The target is an SH3 domain-containing protein from Streptomyces.

Target sequence: MSVDRVEKVESTESTESTESSESAGTAAAVTTVAIDYYPVAPGVRLNVRSGPGTGYSVVKVLAEGVQVPIFCQTPGTSVSGPYGTSNIWDNIGGGQFVSDAYVHTGSDGYVASRCA

Starting minibinder sequence: MSENVLYMKQMVAAFRENGTYQGFDGDDLYNMMRYHLEHYEKNATSEEEKETAEELRKIFEEFVEIYEEKKKAAS

Predicted structure:
Amino acid sequence: MSVDRVEKVESTESTESTESSESAGTAAAVTTVAIDYYPVAPGVRLNVRSGPGTGYSVVKVLAEGVQVPIFCQTPGTSVSGPYGTSNIWDNIGGGQFVSDAYVHTGSDGYVASRCA
Amino acid sequence: MSENVLYMKQMVAAFRENGTYQGFDGDDLYNMMRYHLEHYEKNATSEEEKETAEELRKIFEEFVEIYEEKKKAAS
Repeated sequence: MSVDRVEKVESTESTESTESSESAGTAAAVTTVAIDYYPVAPGVRLNVRSGPGTGYSVVKVLAEGVQVPIFCQTPGTSVSGPYGTSNIWDNIGGGQFVSDAYVHTGSDGYVASRCA
Repeated sequence: MSENVLYMKQMVAAFRENGTYQGFDGDDLYNMMRYHLEHYEKNATSEEEKETAEELRKIFEEFVEIYEEKKKAAS
């Protein structure tokens, strides 16, 4: 039973409790013009949604290894995936979002600017 | 050459040849490239970054030309 096929196995959203600054002084908080691309995890297909959460419509499904741009990131529905449980959603352009739990960024945190 | 210029050129080249890039069709690529270009233009501050933004816009315009041609050929 995969989380990508069962998007609601996540515990409550109250697990997000970091009051310590979400921008811990990393370059990830810095606005950069460059956009990096990251692959979808091996062995999974990744839903692309119209917003940062499992309550938004699926608009497309991406194959494993597909490189997606991360333009900005925002918190949303928590999802468990190959890289752990995450509430981070990646904007891949034009209002299209994917769960960061399925994208290999090499980081558990933010690698791009917050969307708002 | 900026990595972002290389990314966008790859998308155009694949789209011209195959009609897709990594499973993204023309509509997907239009949105992705438009968003990428607008982001780069909005955040470009140095002269080098502004020159890169101009190059990205030229690549996007090339994509749009191919995209419109393929749409007409398919209708």

Every structure and binding outcome described here is a computational prediction, not a measurement.

The first variant is Q22T+Y40D. The binder's loop residue Gln22 rests on target Val66 and hydrogen-bonds to the backbone of target Gln67, while Tyr40, in binder helix 2, lies against target Val33. On this prediction, the pair would make binding weaker. No reliable bound arrangement emerges, so neither edit can be singled out. The starting design remains the parent sequence, the one on which further edits are made.

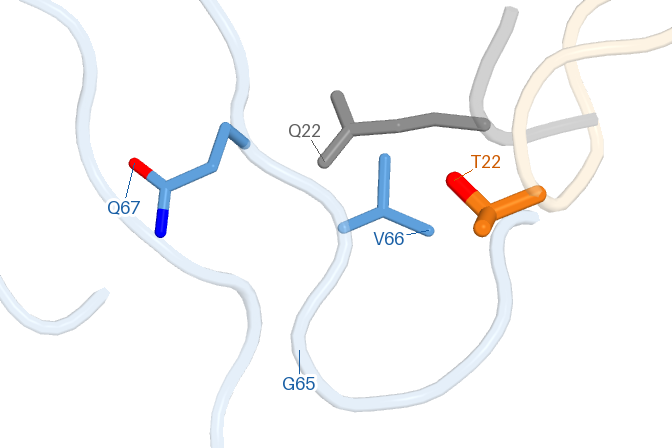
Q22T beside target Val66 and Gln67, with the old side chain gray, the new one orange and target residues blue. These views use one predicted model apiece and draw its polar contacts as dashes; only those that persist from model to model count as bonds in the text.

M11K+Y35L changes binder Met11, which touches target Tyr37 from helix 1, and binder Tyr35, which covers target Phe71, Gly93 and Gly94 from helix 2. Set against the parent sequence, this variant is a weaker predicted binder. Its placement is uncertain; a charge in place of methionine or the loss of a ring could be responsible.

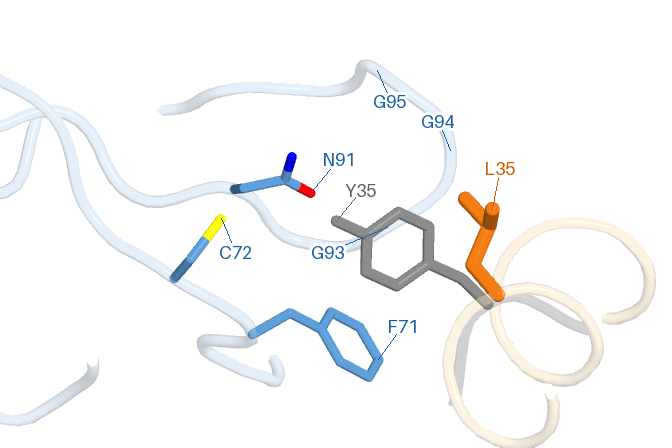
Y35L near target Phe71, Gly93 and Gly94, with the variant laid onto the earlier design's pose.

Y35E alone replaces that same tyrosine over target Phe71, Gly93 and Gly94. Introducing it is predicted to raise binding. Glu35 still touches target Phe71 and Gly93, and adds a hydrogen bond to the backbone of target Gly94. Glycine leaves its backbone accessible, which probably suits a carboxylate on a flexible stem. Y35E joins the parent sequence.

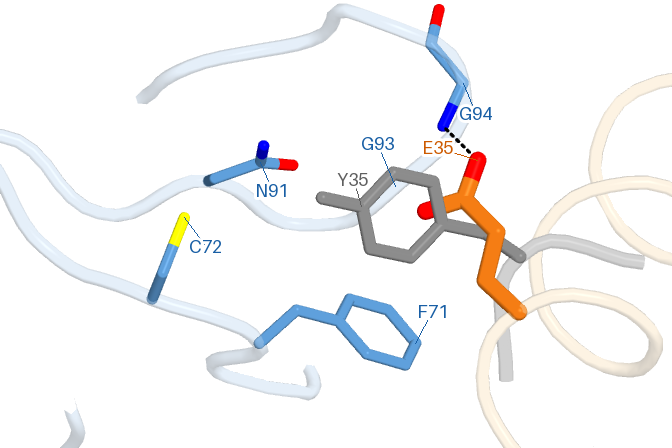
Y35E with target Phe71, Gly93 and Gly94.

E35A trims the new glutamate, with its bond to target Gly94, to a methyl group. Computed binding goes down, and the binder has no dependable position. Alanine cannot make that side-chain bond, so the earlier gain probably involves more than removing tyrosine's bulk.

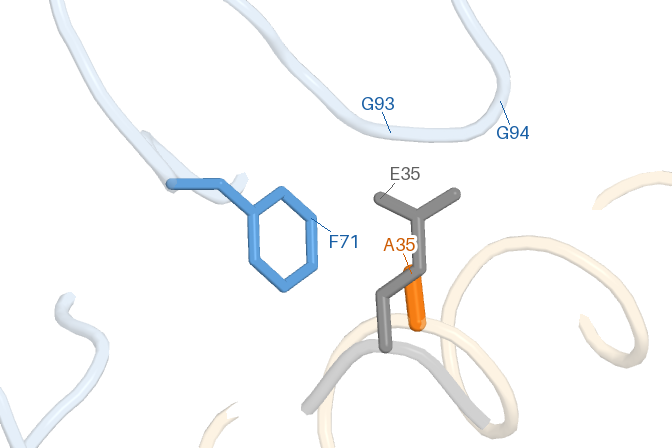
E35A opposite target Phe71, Gly93 and Gly94.

N43H alters a helix 2 residue that leans on target Val33. As a variant of the parent sequence, it is predicted to bind about equally well. His43 keeps the contact, suggesting a tolerant position, and the parent sequence retains Asn43.

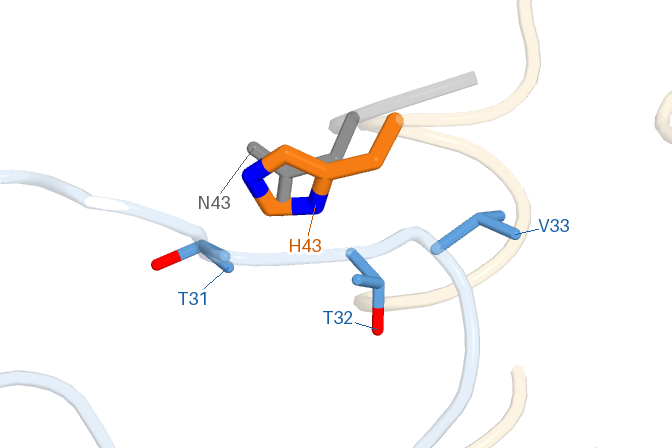
N43H alongside target Thr31, Thr32 and Val33.

N4H+E49S edits helices 1 and 3. Binder Asn4 touches target Ala34 and hydrogen-bonds to the backbone of target Ile35; binder Glu49 meets target Val33. On this prediction, binding would be far weaker, with no trustworthy complex. A histidine ring may fit poorly where the small amide meets the backbone, though E49S could contribute.

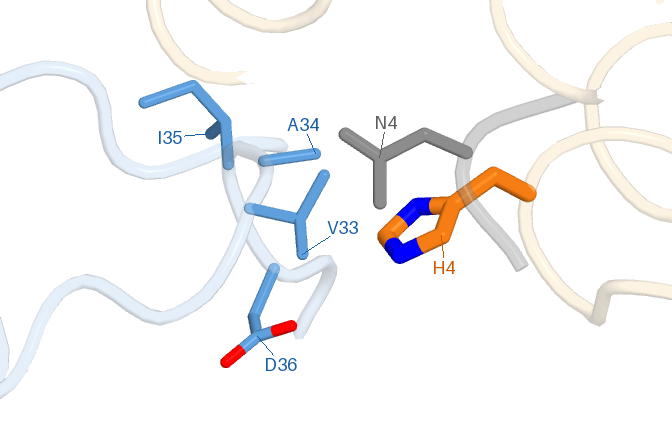
N4H near target Ala34, Ile35 and Asp36.

In H39S+A44G, binder His39 of helix 2 starts against target Val33 and Ile35, hydrogen-bonded to the backbone of target Thr32. The binder's loop residue Ala44 only grazes target Val33. The variant is a weaker binder in the prediction and cannot be placed with confidence. Serine may be too short to replace histidine, and glycine may loosen the loop.

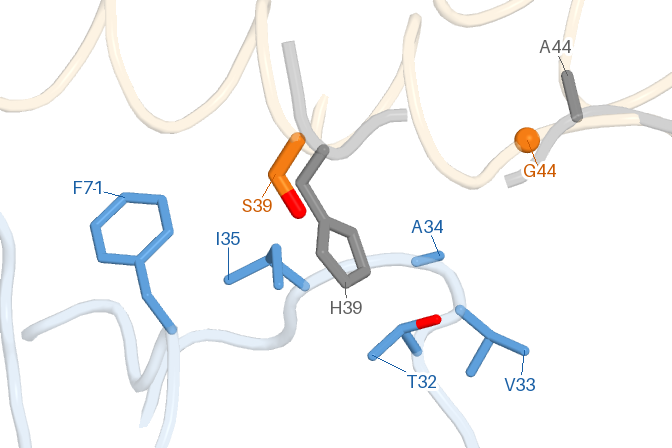
H39S+A44G with target Thr32, Val33 and Ile35.

E3K+H36T changes binder Glu3, in helix 1 near the similarly negative target Asp36, and binder His36 in helix 2. That histidine touches target Ile35, Tyr37 and Phe71 and hydrogen-bonds to the tyrosine. Introducing both edits is predicted to raise binding greatly.

Lys3 forms a salt bridge with target Asp36, while Thr36 touches only target Ile35. Elsewhere, binder Asn4 gains packing against target Ile35, binder His39 bonds to the backbone of target Val33, and binder Asn43 leaves that valine. Turning repulsion into attraction is a plausible explanation, but the smaller threonine may also let the helix settle differently. Both edits enter the parent sequence.

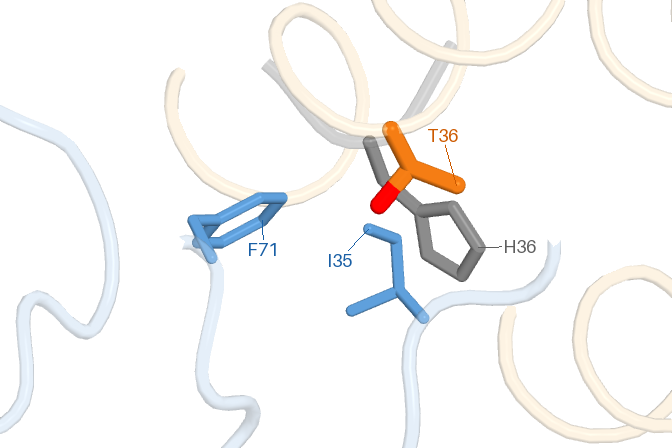
H36T beside target Ile35 and Phe71, with the old binder laid onto the new pose.

F24Q+M32S replaces the binder's loop residue Phe24, which sits on target Leu62 and Val66, and its helix 2 residue Met32, which sits on target Pro69. Computed binding falls sharply, and no convincing arrangement is found. These target residues are nonpolar, so polar replacements probably sacrifice hydrophobic packing at one or both sites.

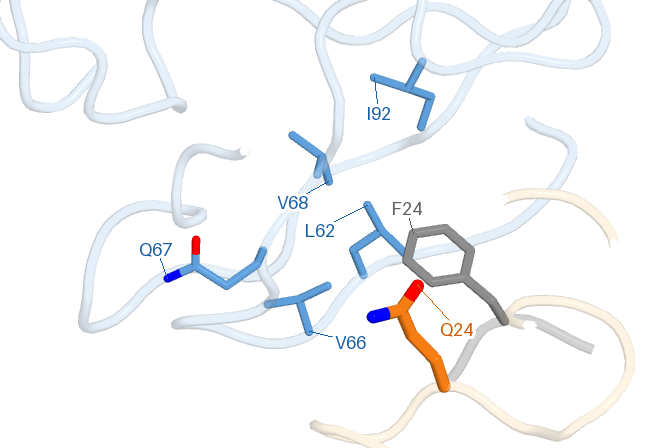
F24Q among target Leu62, Val66 and Val68.

E35S+H39R exchanges two binder residues that bond to target backbone, Glu35 at Gly94 and His39 at Val33. This variant is expected to bind more weakly than the parent sequence. Ser35 keeps target Phe71 but loses the glycines. Arg39 still touches target Val33 and Ile35, but bonds to the backbone of target Phe71 instead. Serine's short reach, arginine's redirected bond, or both may explain the decline.

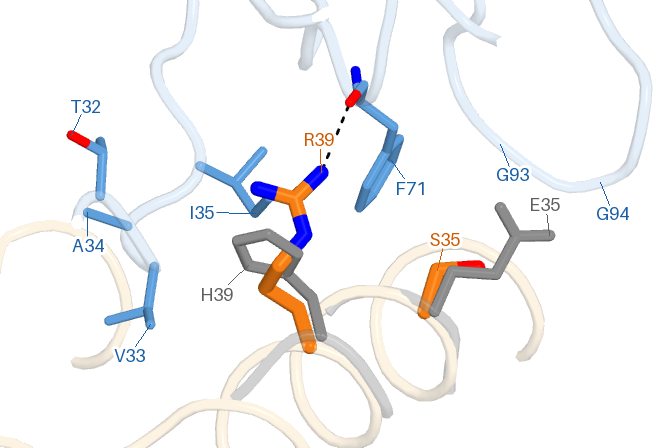
E35S+H39R with target Val33, Ile35, Phe71 and Gly94.

N4Q adds a methylene to binder Asn4, which touches target Ile35 and bonds to its backbone. On this prediction, the edit would make binding far weaker. Yet Gln4 keeps both interactions and also touches target Ala34, while binder Thr36 loses target Ile35. The longer side chain may nudge the binder out of register, though the contacts hardly explain so large a loss.

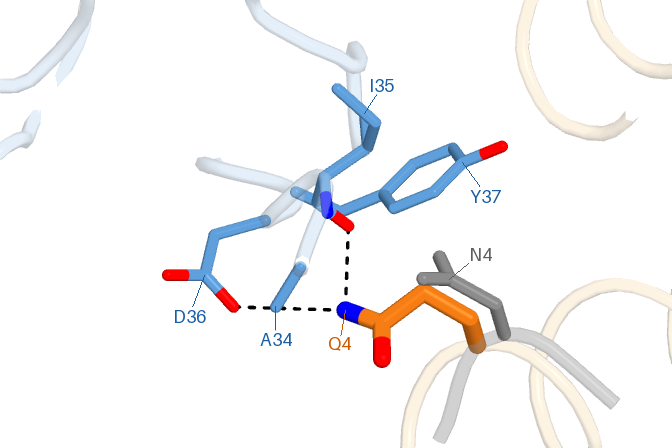
N4Q next to target Ala34 and Ile35.

M32F puts an aromatic ring where binder Met32 meets target Pro69. Set against the parent sequence, it is a weaker predicted binder. Phe32 still touches the proline, so the contacts give no explanation; perhaps the broad, rigid ring fits less comfortably.

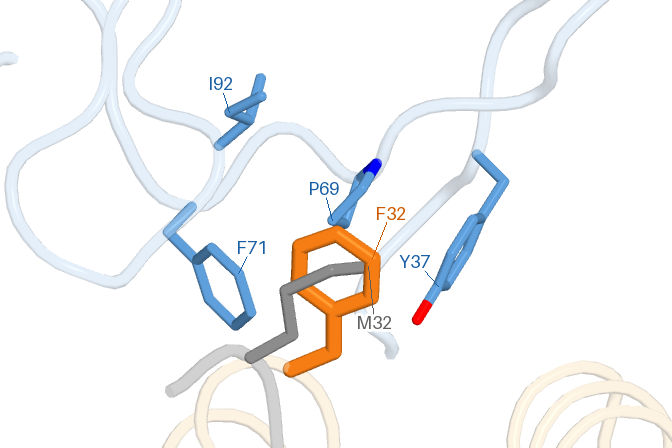
M32F near target Tyr37, Pro69 and Phe71.

N4F+F24Q changes binder Asn4, bonded to the backbone of target Ile35, and binder Phe24, over target Leu62 and Val66. Introducing the pair is predicted to lower binding greatly, leaving the bound geometry unresolved. Phenylalanine's side chain cannot replace the amide's hydrogen bond, and glutamine offers less nonpolar surface. Either could matter.

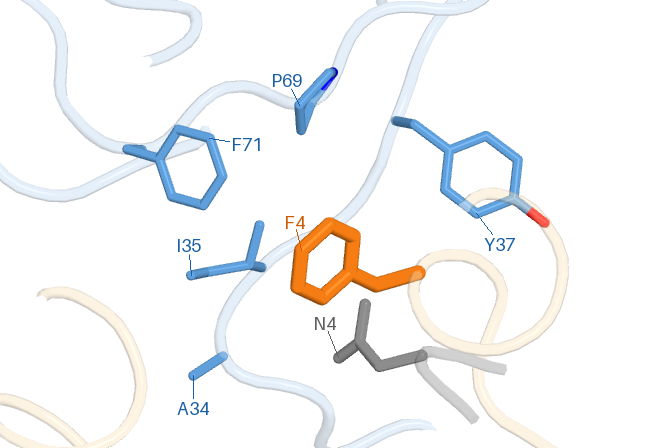
N4F with target Ala34, Ile35 and Tyr37.

E49D shortens the helix 3 side chain that touches target Val33. Computed binding is essentially flat. Asp49 preserves both charge and contact, so exact length seems unimportant here. The parent sequence keeps Glu49.

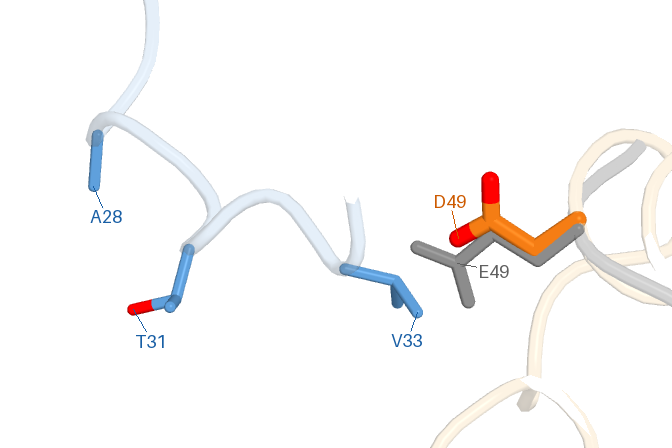
E49D near target Thr31 and Val33.

E35L+Y40M replaces binder Glu35, bonded to target Gly94, and binder Tyr40, now against target Val33 and Ala34. As a variant of the parent sequence, it is a far weaker predicted binder. Leu35 touches target Phe71 and Gly93 without the hydrogen bond, and Met40 keeps only target Val33. Binder Lys3 also loses its salt bridge, and binder Asn4 its packing on target Ile35. The helix 2 edits therefore seem to disturb how helix 1 sits.

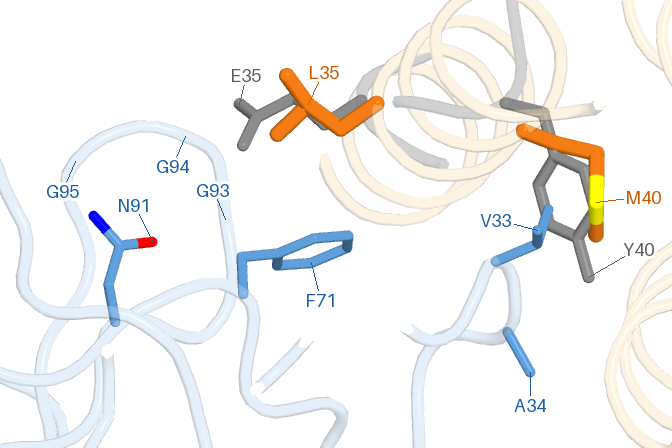
E35L+Y40M with target Val33, Ala34, Phe71 and Gly94.

Y7M+M32I changes binder Tyr7, which meets target Tyr37 from helix 1, and binder Met32, on target Pro69. On this prediction, the pair would make binding stronger. Met7 and Ile32 keep the same partners, so the contacts do not reveal why. Flexible methionine or compact, branched isoleucine may fit more closely. Both edits are kept.

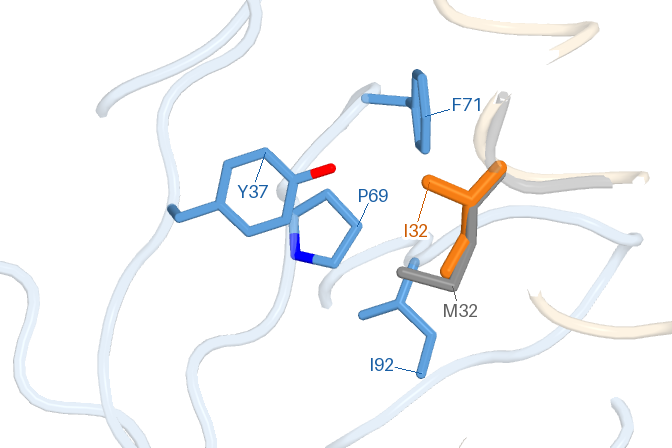
M32I beside target Tyr37, Pro69 and Phe71.

The best design overall carries E3K+Y7M+M32I+Y35E+H36T. It is predicted to bind far better than the starting design, with a confidently modelled interface.

Final sequence: MSKNVLMMKQMVAAFRENGTYQGFDGDDLYNIMRETLEHYEKNATSEEEKETAEELRKIFEEFVEIYEEKKKAAS

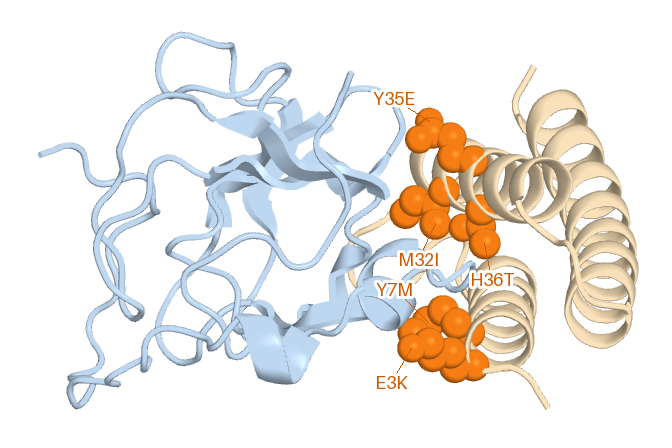
The whole final complex, with the target pale blue, the binder pale orange and side chains that differ from the start as orange spheres.

The predictions favor a binder that reaches this target's backbone with polar side chains of suitable length: Asn4 to target Ile35, Glu35 to target Gly94 and His39 to target Val33. Single edits support the first two, whereas His39 is changed only in pairs. They also favor a positive Lys3 opposite target Asp36 together with a small Thr36 against target Ile35. Binder Asp28, never edited, forms a salt bridge with target Lys60.

Around these bonds, the favored design supplies nonpolar packing: Met7 and Met11 on target Tyr37, Phe24 on target Leu62 and Val66, Ile32 on target Pro69, and Tyr40 on target Val33 and Ala34. Most of that evidence comes from paired edits. Binder positions 43 and 49 tolerate the modest changes tried.

The predictions argue against enlarging binder Asn4, even to glutamine, against giving up glutamate's reach and hydrogen bond at position 35, and against phenylalanine at position 32. Less directly, they also discourage making the binder's hydrophobic contacts polar or placing a negative charge beside target Asp36.